# Editing a minibinder against HypC

The starting minibinder covered a surface of bacterial HypC made up of a helix bearing both charged and nonpolar side chains, the loop after it, and parts of the N-terminal segment and nearby strands. All structures and binding outcomes here were computed predictions, and none came from an assay.

Target sequence: MCLAVPMKVIEINGSLGMGEVGGVKREINLMLLSDIKIGEYVIVHAGSAIQKLDEAEAEKTLSLLREMVEKTNYFPSELLCMNYQ

Starting binder: DKEEEAYRRMLTRRLYSRLKYLSPELGERFIRELRRARSFREAYDVVLSFAREFIDEVAEGRYRGYSHEDIREILMDFMELLILILIVRKRANQ

Structure prediction before any mutation:
């Protein structure tokens, strides 16, 4: 099962970009959103950014993910399950 | 919308059930505090707080008698619920 996952946009190239989650970088499709800028946060599902997120809230969720990985060694591979992987 | 709300309620019930299996005390506190939340913001903060508490307890070895899958399922339910609340909150605030 693929979860929708928050990612930070770190690169933009036309309708494509790069997102980052938990230290992992993935190509994302930005075609469904307008006015996305580097440094903003999006929800990614099946390789496509579907919704822009508030920075403070996105960082709280990503911070929890980092804590989970660091403290427990559980890596939620479902968060990285994109149909294009 | 009704389908998203139904899914959120199912996910909450599943997480509560799984938490209660490992720690009845943690599960009961979780659901009690979540029921007191009066906004998606407050619900998010409750879920985040309990997720952190659970992560710390796992790190301390409190659940060594349980399978990796039992622990993994709870961690994933926490993450899924947090993400769902973020999505629903953004849409409600359009």

Binder helix 3 lay along target K60 to T72, while helix 4 reached from target Y74 and E78 across to I43 and E57. Each mutant was built on, and compared with, the best design so far. Residues belong to the binder unless labelled as the target's.

## Mutant 1

V58N + M79L + E80M was predicted to be severely damaging. On helix 3, polar N58 barely reached target T72, which valine had packed against. On helix 4, residue 79 left target L64 and M68 for P76 and L79, while M80 kept the contact with target L3. Weaker packing along the target helix may explain the decline, and the starting design was kept.

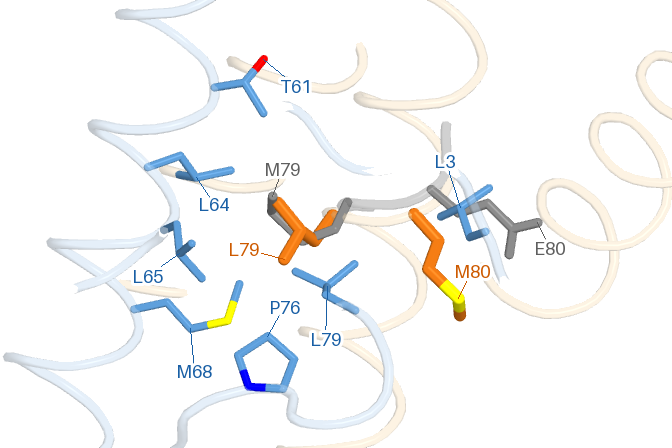
M79L and E80M near target L3, L64, M68 and L79, with old side chains gray, new ones orange and target residues blue. The close-ups each come from a single predicted structure, whose polar contacts are dashed; the description keeps to bonds found in a majority of the models.

## Mutant 2

Predicted affinity increased with D45E + H68R + R72L. On helix 3, the longer E45 formed a salt bridge with target K60, which aspartate had hardly reached. On helix 4, R68 maintained contact with target Y74 and took over the salt bridge to target E78 from R72, while L72 packed against both. The combination apparently added a charge pair without sacrificing the old one, and it became the best design so far.

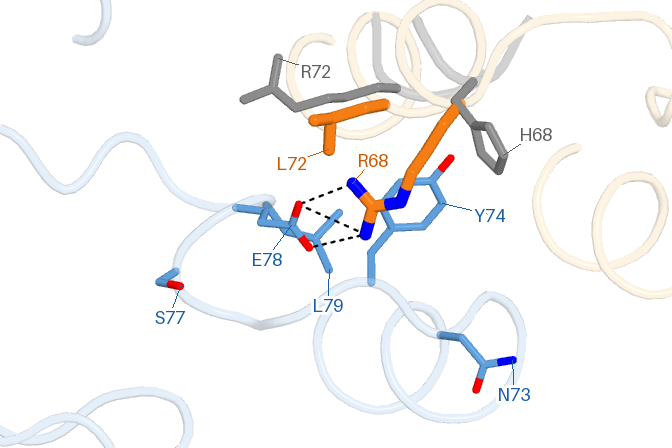
R72L and H68R beside target Y74, E78 and L79.

## Mutant 3

Y44E + D56N was predicted to be tolerated, scoring about level with the best design so far. E44 gave up tyrosine's packing and its hydrogen bonds to target T61, but replaced E45 as the partner of target K60. N56 turned a salt bridge with target K71 into a hydrogen bond. Both lysines thus retained partners, perhaps explaining the unchanged outcome. Neither edit was adopted.

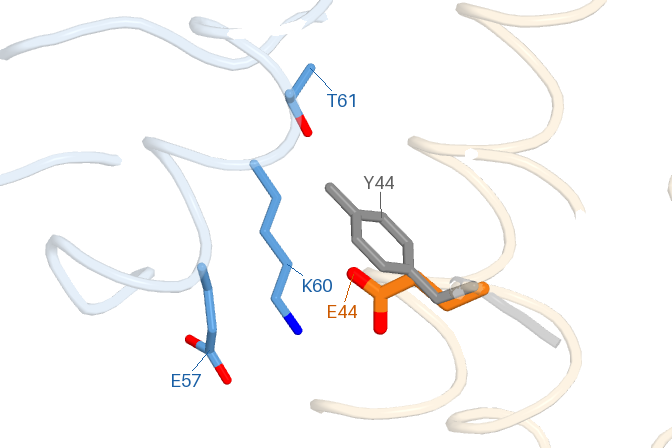
Y44E with target E57, K60 and T61.

## Mutant 4

R52M + L82S + R91I scored far below the best design so far and was dropped. M52 packed against target L64 and E67 but, being uncharged, could not reproduce arginine's salt bridge with E67. Residues 82 and 91 had made only glancing contacts, so the missing bridge was a plausible cause, although polar S82 might also have destabilized the binder itself.

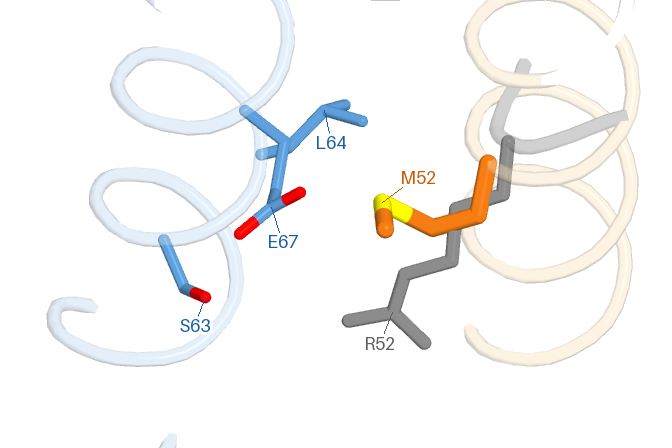
R52M with target S63, L64 and E67.

## Mutant 5

With R52Y + L72F + I83Y, predicted affinity decreased sharply, and no binding arrangement could be modelled reliably. Aromatic rings replaced the partner of target E67 and side chains that had packed against target Y74, E78 and P6. Crowding was possible, but there were no dependable contacts to show it. The edits were discarded.

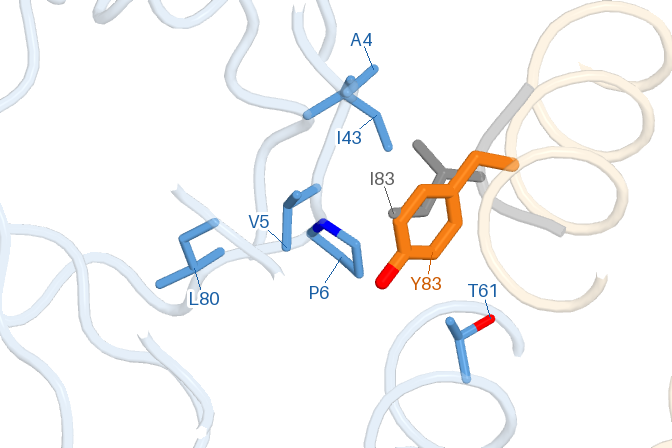
I83Y near target A4, P6 and I43.

## Mutant 6

L75M + I87W was predicted to be damaging. On helix 4, M75 retained leucine's contacts with target M68, Y74 and L79 and added T72, while bulky W87 moved from target I43 to L3 and I50. These contacts did not clearly explain the decline, and neither edit was kept.

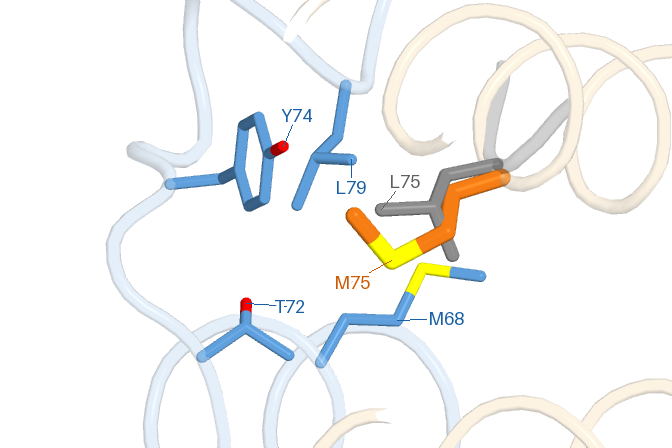
L75M among target M68, T72, Y74 and L79.

## Mutant 7

M76K + M79L + I83T, all on helix 4, was predicted to be advantageous. K76 still packed against target L79, as lysine's long hydrocarbon stem allows. Binder L79 kept target L65 and M68 and exchanged L64 for V5 and L79, while the smaller T83 shifted from target P6 to I43. Helix 4 may have settled better into this nonpolar patch, and all three edits were carried forward. M79L had also appeared in mutant 1, so its worth could not be judged apart from its companions.

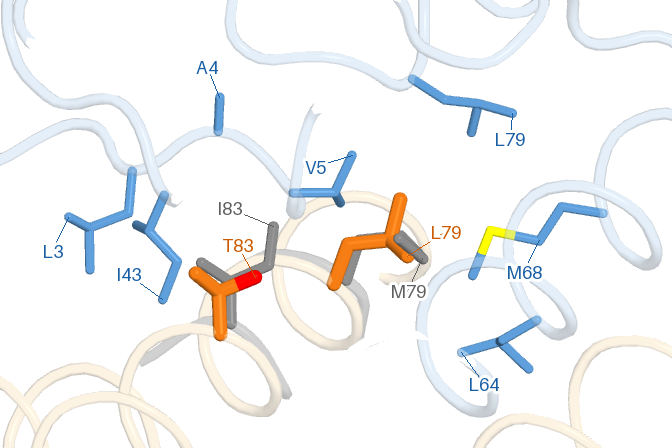
M79L and I83T with target V5, I43, M68 and L79.

## Mutant 8

Predicted affinity decreased greatly with A6R + E45D + K76A, which was rejected. Shortening residue 45 broke its salt bridge with target K60, and A76 was too small to preserve lysine's packing against target L79. Residue 6, on helix 1, had no stable target contact in either form, so the two shortened side chains were the likelier causes.

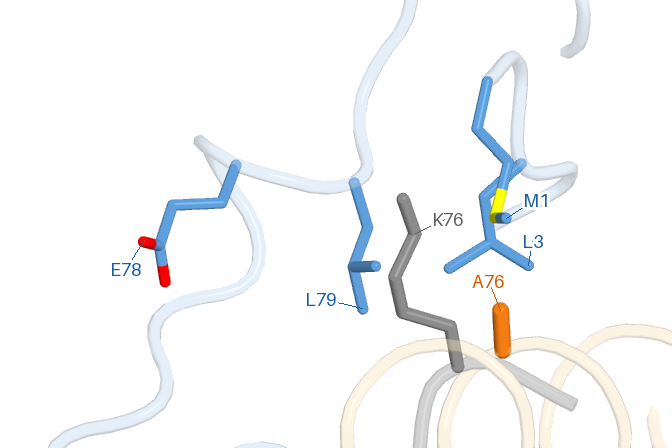
K76A near target L3, E78 and L79.

## Mutant 9

L75W + L79E scored far below the best design so far. W75 lost target Y74, although it reached L64 and L65 and hydrogen-bonded to the backbone of target L79. E79 abandoned leucine's packing against target V5, L65, M68 and L79. A carboxylate is costly to bury among such nonpolar groups, which probably contributed. Both leucines stayed.

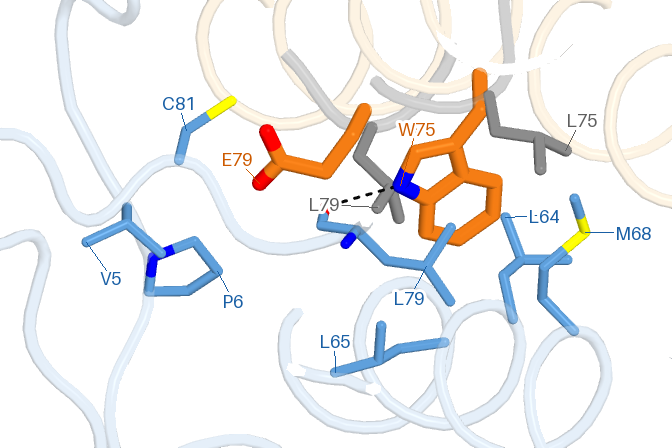
L75W and L79E among target V5, L65, M68 and L79.

## Mutant 10

Y7R + L22F + I55V left predicted affinity essentially unchanged. On helix 1, R7 lost tyrosine's contacts with target M1, and residue 22 remained without a stable target contact. On helix 3, the shorter V55 released target L64 but held M68 and K71. The lost contacts seemed dispensable in this combination, but the edits were not adopted.

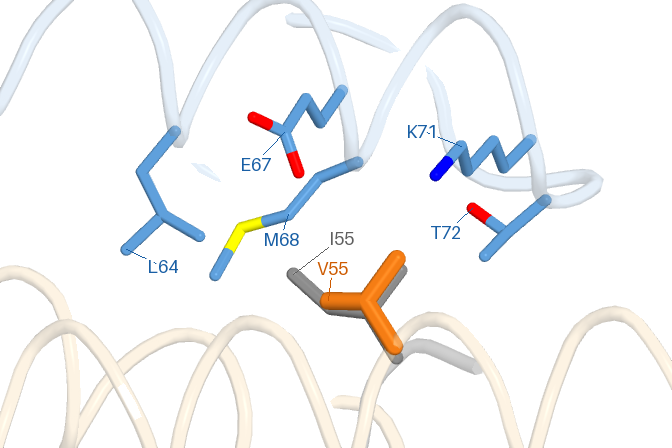
I55V with target L64, M68 and K71.

## Mutant 11

V58I + L75I + K76R was predicted to be strongly damaging and was set aside. I58 added target Y74 to its contact with T72, but I75, branched closer to the backbone than leucine, lost Y74. R76 traded packing against target L79 for a hydrogen bond to the backbone of target E78. R68 also lost its backbone hydrogen bond to target Y74, suggesting a disturbed fit along that loop.

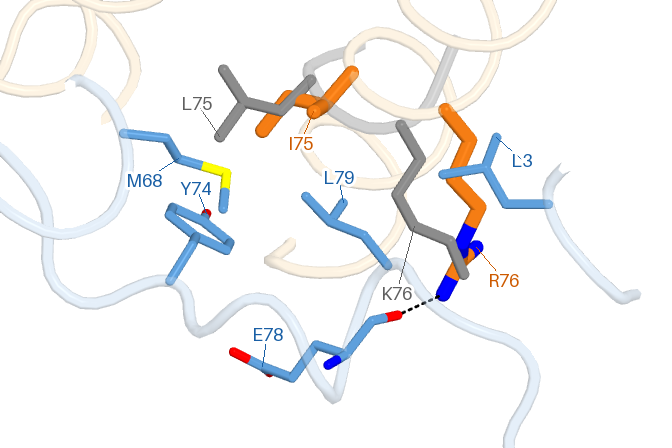
L75I and K76R with target M68, Y74, E78 and L79.

## Mutant 12

A51G + R89M scored above the best design so far and replaced it. On helix 3, G51 gave up most of alanine's contact with target L64, while neighboring R52 gained packing against target L64 and E67. On helix 4, M89 lost arginine's marginal contact with target E57, against which K90 now packed. The benefit may have come indirectly, through these neighbors.

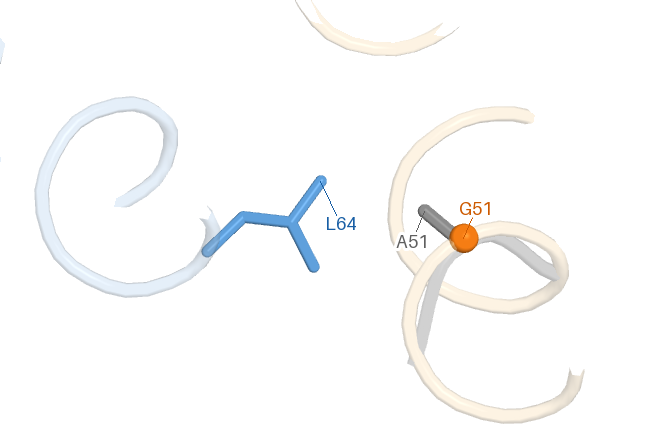
A51G beside target L64.

## Mutant 13

E45P + R52L greatly decreased predicted affinity and was discarded. P45 lost the salt bridge to target K60, and proline can also distort a helix. L52 preserved packing against target L64 and E67 but not the charge pair. As in mutant 4, nonpolar contact alone seemed a poor substitute for arginine.

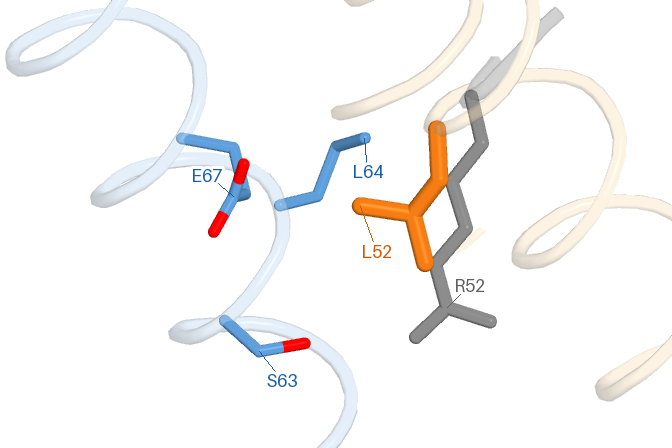
R52L with target S63, L64 and E67.

## Mutant 14

R68Y + L86F was predicted to be highly damaging. Y68 maintained contact with target Y74, but lost the hydrogen bond to target N73 and replaced the salt bridge to target E78 with packing and a hydrogen bond. F86 packed against target I43, L53 and E57, which leucine had only grazed. That gain apparently did not offset the losses, and neither edit was retained.

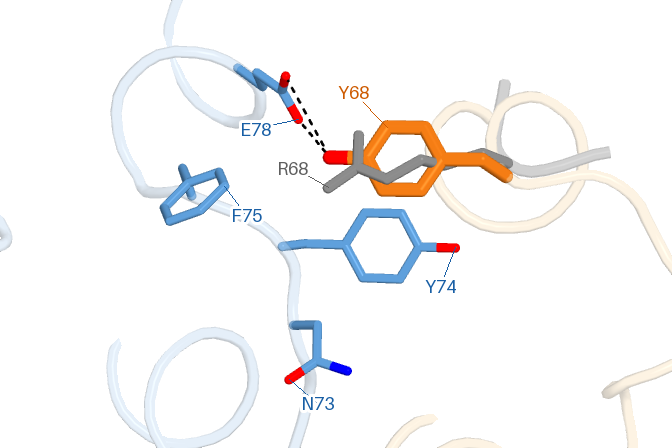
R68Y with target N73, Y74 and E78.

## Mutant 15

L79M + T83I + K90H scored below the best design so far and was not kept. M79 lost target V5 and L79, and I83 returned from target I43 to A4 and P6. H90 gained hydrogen bonds to target Q51 and the backbone of K52 but surrendered the salt bridge to target E57. The result was consistent with mutant 7, although K90H prevented a clean test of the two reversions.

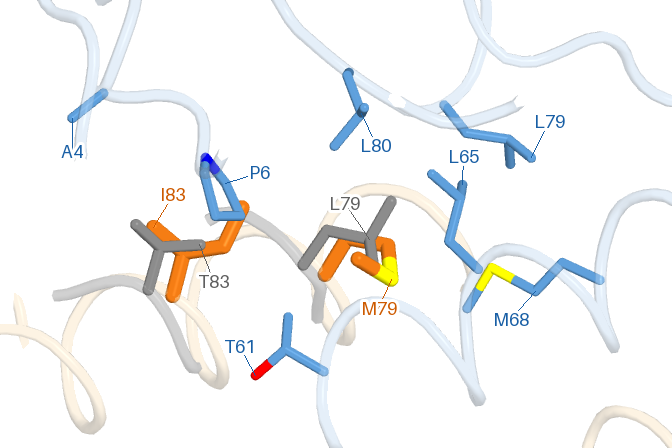
L79M and T83I with target A4, P6, L65 and M68.

## Mutant 16

Predicted affinity decreased steeply with E45K + L72Q, which was rejected. K45 put a positive charge near target K60 and lost the salt bridge. Polar Q72 kept only target Y74, whereas leucine had also covered target E78 and L79. R68 lost its bridge to target E78 too, so L72 may have supported that pairing.

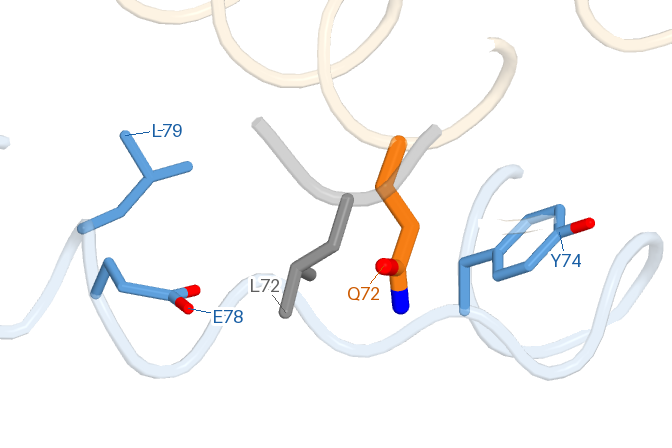
L72Q with target Y74, E78 and L79.

## Mutant 17

D56W + R68L scored far below the best design so far and was dropped. Neither new side chain made a stable target contact, which removed the salt bridges to target K71 and E78 and the hydrogen bonds to target N73 and Y74. I71 and L75 also lost target Y74, suggesting that the loop had come loose.

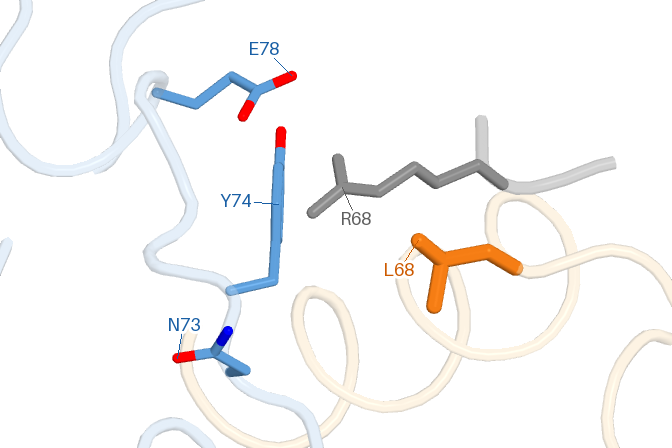
R68L near target N73, Y74 and E78.

## What the predictions favored

The overall best was mutant 12, carrying D45E + A51G + H68R + R72L + M76K + M79L + I83T + R89M. It scored far above the starting design, and its interface was modelled with confidence.

Final binder: DKEEEAYRRMLTRRLYSRLKYLSPELGERFIRELRRARSFREAYEVVLSFGREFIDEVAEGRYRGYSREDILEILKDFLELLTLILIVMKRANQ

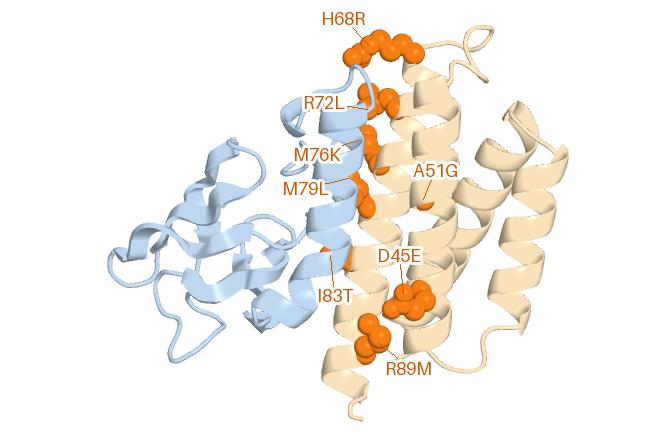
The final complex, with the target pale blue, the binder pale orange and side chains that differ from the start as orange spheres.

The predictions favored a nonpolar center bordered by complementary charges, although edits always came in groups, so individual preferences remained inferences. In the center, I55 covered target L64 and M68, with valine tolerated, and leucines at 72, 75 and 79 shared the patch formed by target L65, M68, Y74 and L79. The long stem of K76 also met target L79, while compact T83 and nonpolar I87 met target I43.

Around the edge, target K60 called for an acid long enough to reach it, supplied by E45 or, in one mutant, E44. Target E67 and E78 were best served by arginines at 52 and 68. D56 paired with target K71, where asparagine was tolerated, and K90 paired with target E57.

The changes to avoid were removing either arginine, leaving target K60 without a partner, placing a charge at 79, and swapping the leucines at 72 and 75 for aromatic, polar or differently shaped side chains.